Client: The target is a nuclear transport factor 2 family protein from Ignavibacteriota: MFFFFICLSFLISTAYSQTKEDSFSIKICAANYIEGFYEGNSERIEKALHPELSKRVIRTDPQSGMQRLDRLSALTLINITKGGGGKSIPQDQRIFEFKILYITGSNASVRKVAKGFFEYIHLVKRAGEWKIINVLWDFVQN

The starting antibody Fv, numbered sequentially along its heavy (H:) and light (L:) chains, is: VH: QVQLQQSGPELVRPGASVKMSCKASGYTLTDYDMHWVKQRPGQALEWIGMIFEKKGFRTLNQKFRGKATLNVDKSSNTAYMQLSSLTSEDSAVYYCAREDIDTAYWGQGTTLTVSS VL: DIQMTQSPASLSASVGETVTITCRASENIGDQVTWYQQKQGKSPQLLVYNADNLSEGVPSRFSGSGSGTQFSLKINSLQPEDFGGYFCQHDDFFFATFGGGTKLEVK

Consultant: Every structure and outcome here comes from comparing computed models of the interface, not from measurement.

Client: What do H:Phe57→Lys in CDR-H2 and H:Ile101→Thr in CDR-H3 do?

Consultant: Predicted affinity decreases sharply. In the starting design, our template, H:Phe57 rests on target Gly85, and H:Ile101 on Met66, Gln67 and Arg68 (target residues carry no prefix). With both made polar, the model finds no reliable pose. Lost hydrophobic packing is a plausible cause.

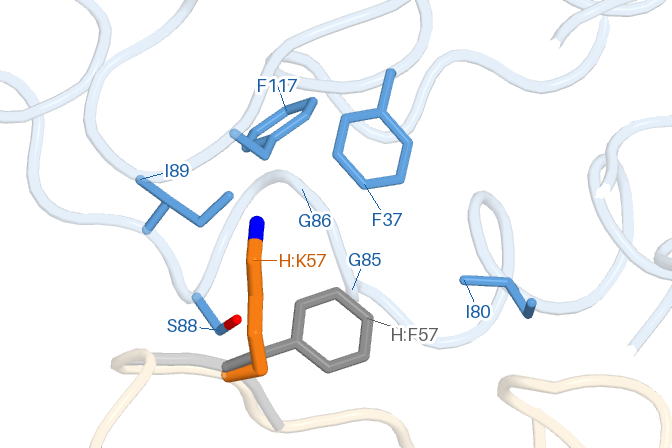
H:Phe57→Lys laid onto the template's pose, with the old side chain gray, the new one orange, and target residues including Phe37, Gly85 and Ile89 blue. Throughout, dashed lines are the polar contacts of just the one model drawn; only those that persist from model to model count as bonds in the text.

Client: What about H:Arg58→Lys in CDR-H2?

Consultant: Predicted affinity is essentially unchanged, so the template stays. Lysine, also long and positive, keeps the packing and backbone hydrogen bond with Ser88. The salt bridge from H:Asp33 to Arg59 disappears, which suggests it is dispensable.

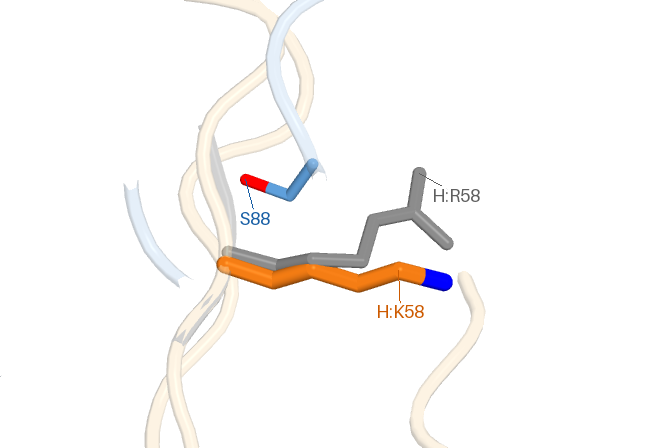
H:Arg58→Lys beside target Ser88.

Client: And H:Arg58→Lys together with H:Glu99→Ile in CDR-H3?

Consultant: By the model, this design is about as likely to bind as the template. H:Ile99 hydrogen-bonds to Arg59 through its backbone, as glutamate does, so that side chain may matter little. H:Lys58 still touches Ser88, while its backbone bond moves to Gly85.

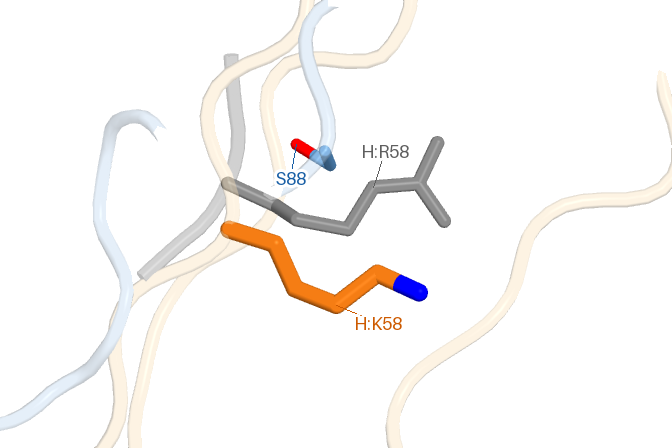
The H:Arg58→Lys site with target Ser88.

Client: Suppose we combine H:Asp33→Gln in CDR-H1 with H:Phe57→Asn and H:Thr59→Gln in CDR-H2.

Consultant: The model makes binding far less likely. H:Gln33 and H:Asn57 find no lasting partners, and H:Gln59 loses threonine's hydrogen bonds to the backbone of Ile80 and Gly83. Nearby framework contacts with Lys82 and Gly83 also go, so this whole stretch appears to loosen.

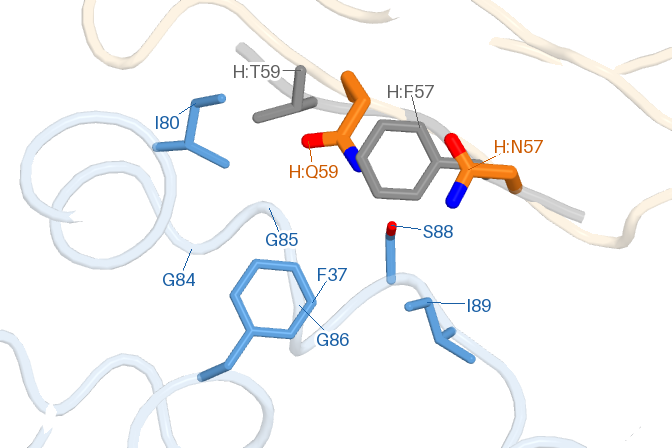
H:Thr59→Gln and H:Phe57→Asn near target Phe37, Ile80 and Gly85.

Client: How do H:Phe57→Tyr, H:Arg58→Leu and, in CDR-L1, L:Glu27→Phe fare?

Consultant: There is a large decrease in predicted affinity. The original residues contact Gly85, Ser88 and Ser73, respectively. Tyrosine adds only a hydroxyl to phenylalanine, but the new complex is too uncertain to show whether that or another mutation does the damage.

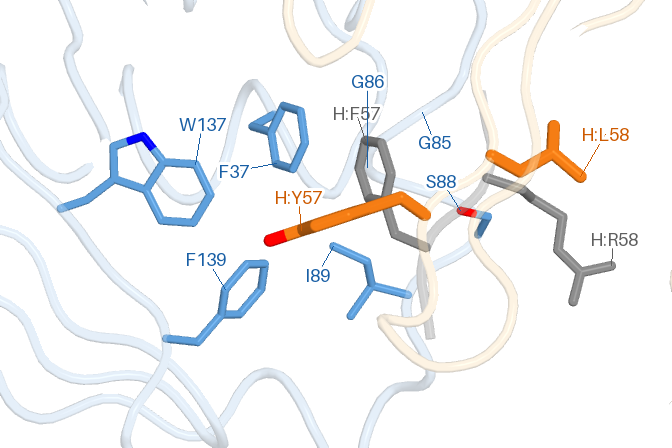
H:Phe57→Tyr and H:Arg58→Leu with target Phe37, Gly85 and Ser88.

Client: Take H:Lys55→Arg and H:Thr59→Arg in CDR-H2, plus L:Phe93→Leu in CDR-L3.

Consultant: This design is much less likely to bind, by the model, and has no dependable placement. In the template, H:Lys55 lies against Phe139, and L:Phe93 against Arg59, Asp70, Trp137 and Phe139. Arginine may be too long to replace H:Thr59 against the target backbone, though three simultaneous mutations leave that unproven.

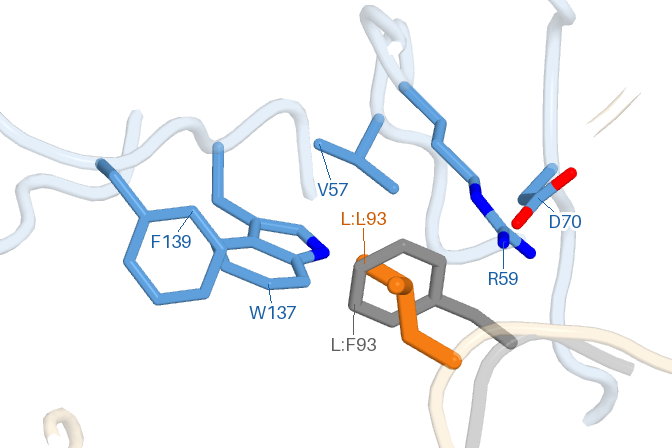
L:Phe93→Leu among target Val57, Arg59, Asp70, Trp137 and Phe139.

Client: What happens with L:Glu27→Leu alone?

Consultant: Predicted affinity holds steady. A hydrogen bond to Ser73 gives way to hydrophobic contact with Leu75, apparently an even trade. The template keeps its glutamate.

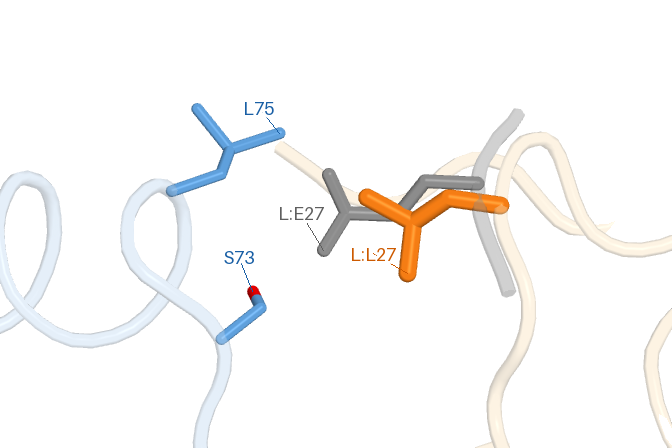
L:Glu27→Leu near target Ser73 and Leu75.

Client: And H:Phe57→Asn by itself?

Consultant: Predicted affinity decreases steeply, and no trustworthy pose remains. Here one mutation is enough. Gly85 has no side chain, so a flat ring can lie close against its backbone, and a small polar amide probably cannot cover that surface. This could also contribute to the earlier losses involving H:Phe57.

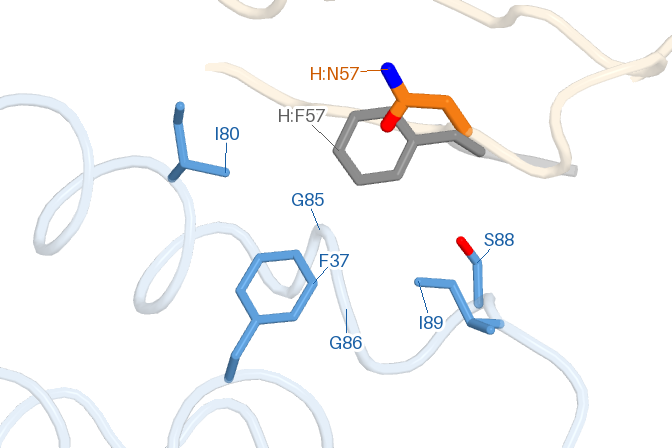
H:Phe57→Asn with target Phe37, Ile80, Gly85 and Ile89.

Client: What of H:Thr59→Asp with L:His90→Tyr in CDR-L3?

Consultant: Binding becomes far less likely in the model. H:Asp59 only grazes Ile80 and Gly85, and the backbone bond between H:Leu60 and Gly83 is lost. Aspartate lacks threonine's hydroxyl to donate to backbone carbonyls, which may explain this. Either residue at L:90 hardly meets the target, but tyrosine could act indirectly.

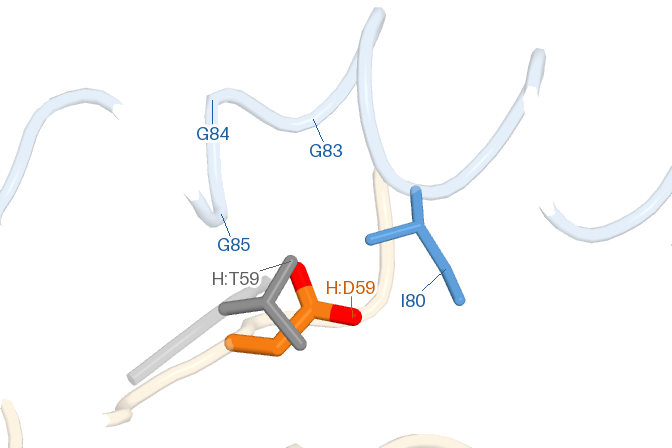
H:Thr59→Asp beside target Ile80, Gly83, Gly84 and Gly85.

Client: How about L:Ile29→Val and L:Gln32→Glu, both in CDR-L1?

Consultant: The pair greatly decreases predicted affinity. L:Val29 loses a marginal contact with Arg71. L:Glu32 keeps glutamine's bond to the Arg71 backbone but brings a negative charge up to Asp70. That repulsion may shift the antibody, since the distant H:Thr59 also loses its bonds to Ile80 and Gly83.

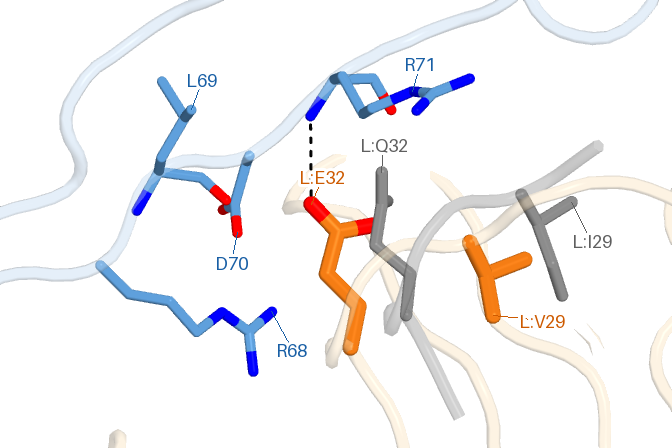
L:Gln32→Glu and L:Ile29→Val along target Arg68 to Arg71.

Client: What does L:Asp91→Lys do in CDR-L3?

Consultant: Predicted affinity decreases. Aspartate forms a salt bridge with Arg68, whereas lysine puts a positive charge near both Arg68 and Arg59. Turning attraction into repulsion is the likely cost.

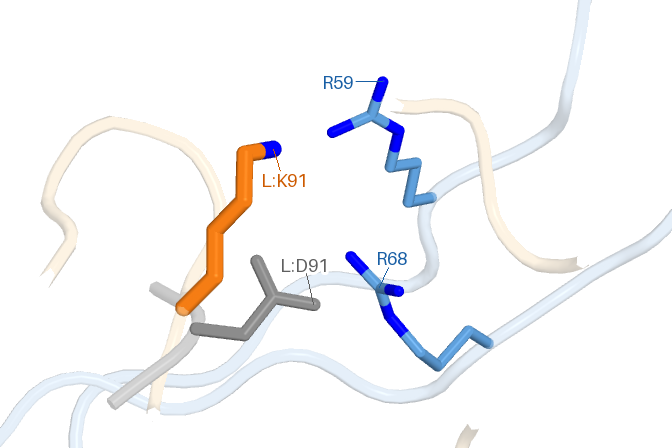
L:Asp91→Lys near target Arg59 and Arg68.

Client: Consider H:Tyr32→Ile in CDR-H1, with H:Arg58→Leu and L:Phe93→Ile.

Consultant: By the model, the design is less likely to bind. H:Ile32 still touches Pro62 but cannot make tyrosine's hydrogen bonds to Asp61 and the Gln63 backbone. H:Leu58 largely lets go of Ser88, and L:Ile93 only brushes the patch around Trp137. All three sites lose contact, so none can be singled out.

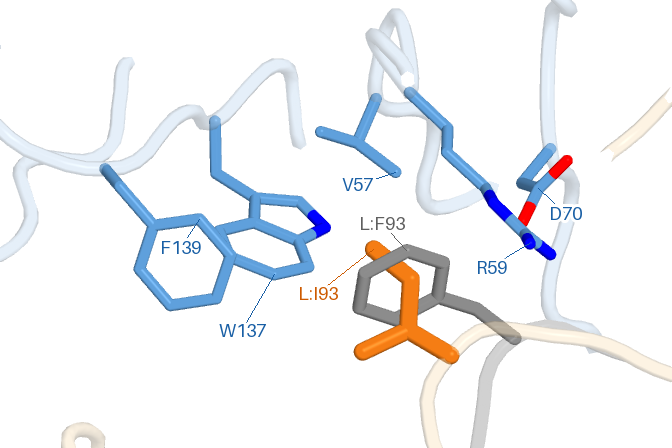
L:Phe93→Ile with target Val57, Arg59, Asp70, Trp137 and Phe139.

Client: And L:Phe93→Val on its own?

Consultant: There is no real change in predicted affinity, and the starting design remains the template. Valine gives up Arg59, Trp137 and Phe139, keeps Asp70 and picks up Leu72. An aromatic ring therefore seems optional here.

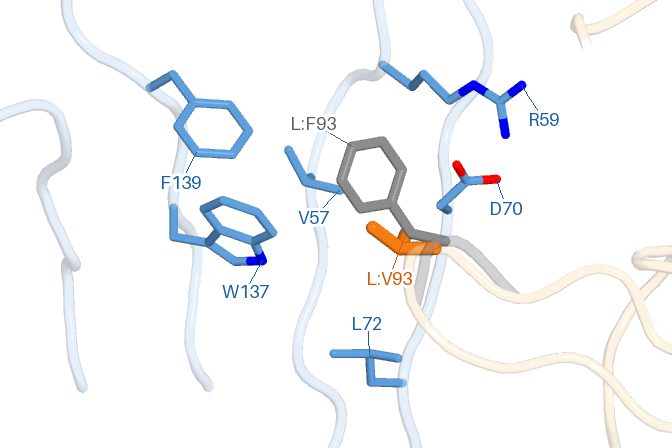
L:Phe93→Val near target Asp70, Leu72 and Trp137.

Client: What comes of pairing H:Arg58→Lys with L:Gln32→His?

Consultant: Predicted affinity increases, and this design becomes the template. H:Lys58 preserves the Ser88 contacts. Where glutamine engages Arg71, L:His32 lies against Arg68 and hydrogen-bonds to the Leu69 backbone. Because the lysine alone is neutral, histidine probably supplies the gain, offering a flat, polar ring with no negative charge beside Asp70.

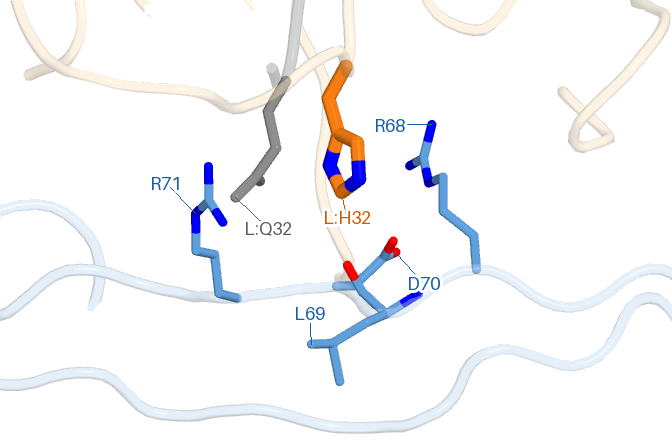
L:Gln32→His alongside target Arg68, Leu69, Asp70 and Arg71.

Client: On that template, what does L:Phe93→Ile do?

Consultant: It makes binding more likely, by the model, and is carried forward. Isoleucine retains Val57, Asp70, Trp137 and a backbone bond to Asp70, while exchanging Arg59 and Phe139 for Leu72. H:Thr59 also regains a bond to Gly83 that the previous template lacks. The branched shape may suit this patch. Its earlier appearance in a poorer design involves two other mutations and a different template.

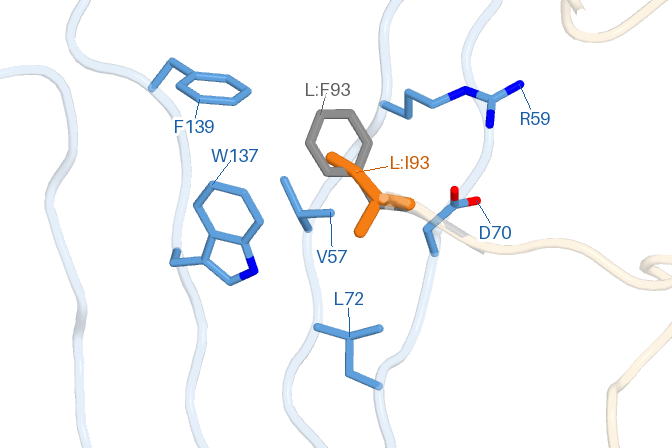
L:Phe93→Ile among target Val57, Asp70, Leu72 and Trp137.

Client: How does H:Ile101→Leu compare?

Consultant: Predicted affinity stays level, so the template keeps isoleucine. Leucine holds on to Met66, Gln67 and Arg68 and adds contacts with Arg59 and Asp61. The contacts do not explain why those additions bring no benefit.

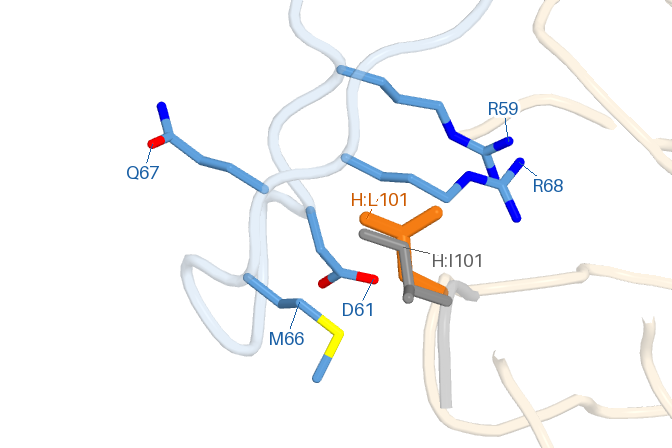
H:Ile101→Leu with target Arg59, Asp61 and Met66 to Arg68.

Client: What about H:Gly56→Phe in CDR-H2, L:Gly30→Asp in CDR-L1 and L:Asp92→Thr in CDR-L3?

Consultant: Together they increase predicted affinity, and all three join the template. H:Phe56 keeps its backbone bond to Ser88 and reaches Pro90 and Gln93. L:Asp30 forms a salt bridge with Arg71, where glycine has no stable contact. L:Thr92 gives up some packing but still bonds to the Arg71 backbone, without aspartate's negative charge near Asp70. Each could help, but their shares are unknown.

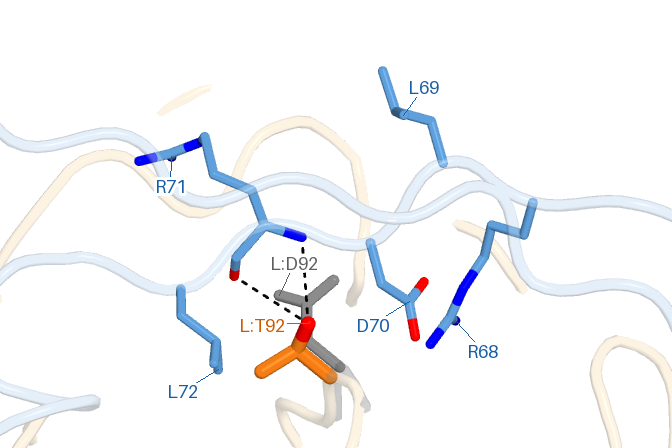
L:Asp92→Thr beside target Asp70, Arg71 and Leu72.

Client: Which design is best overall?

Consultant: That last one, with predicted affinity far above the start. It carries H:Gly56→Phe, H:Arg58→Lys, L:Gly30→Asp, L:Gln32→His, L:Asp92→Thr and L:Phe93→Ile.

Its sequence is: VH: QVQLQQSGPELVRPGASVKMSCKASGYTLTDYDMHWVKQRPGQALEWIGMIFEKKFFKTLNQKFRGKATLNVDKSSNTAYMQLSSLTSEDSAVYYCAREDIDTAYWGQGTTLTVSS VL: DIQMTQSPASLSASVGETVTITCRASENIDDHVTWYQQKQGKSPQLLVYNADNLSEGVPSRFSGSGSGTQFSLKINSLQPEDFGGYFCQHDTIFFATFGGGTKLEVK

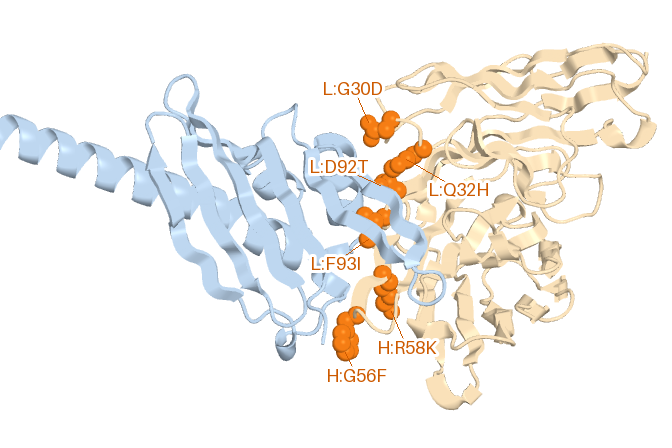
The whole final complex, with the target pale blue, the binder pale orange and side chains that differ from the start as orange spheres.

Client: So what does this target want from a binder?

Consultant: The predictions favor a close fit to two regions. Along target Ile80 to Pro90, which is rich in glycine, they favor phenylalanine at H:57 for packing and threonine at H:59 for hydrogen bonds to the backbone. Every design replacing either fares far worse, although only H:57 is changed alone. Lysine or arginine serves at H:58, and a ring at H:56 may usefully extend the contact.

Along the strand from Arg68 to Leu72, the predictions favor matching each charge locally. That means aspartate at L:91 for Arg68, and probably at L:30 for Arg71, but uncharged hydrogen-bonding residues near Asp70, such as histidine at L:32 and threonine at L:92. Isoleucine at L:93 suits the hydrophobic patch of Val57, Leu72 and Trp137. The best design also keeps H:Tyr32 against Asp61 and Pro62, and an aliphatic side chain at H:101 against Met66.

By the model, the things to avoid are a small polar residue at H:57, a positive charge at L:91 and, less certainly, long or charged residues at H:59 and acidic ones next to Asp70.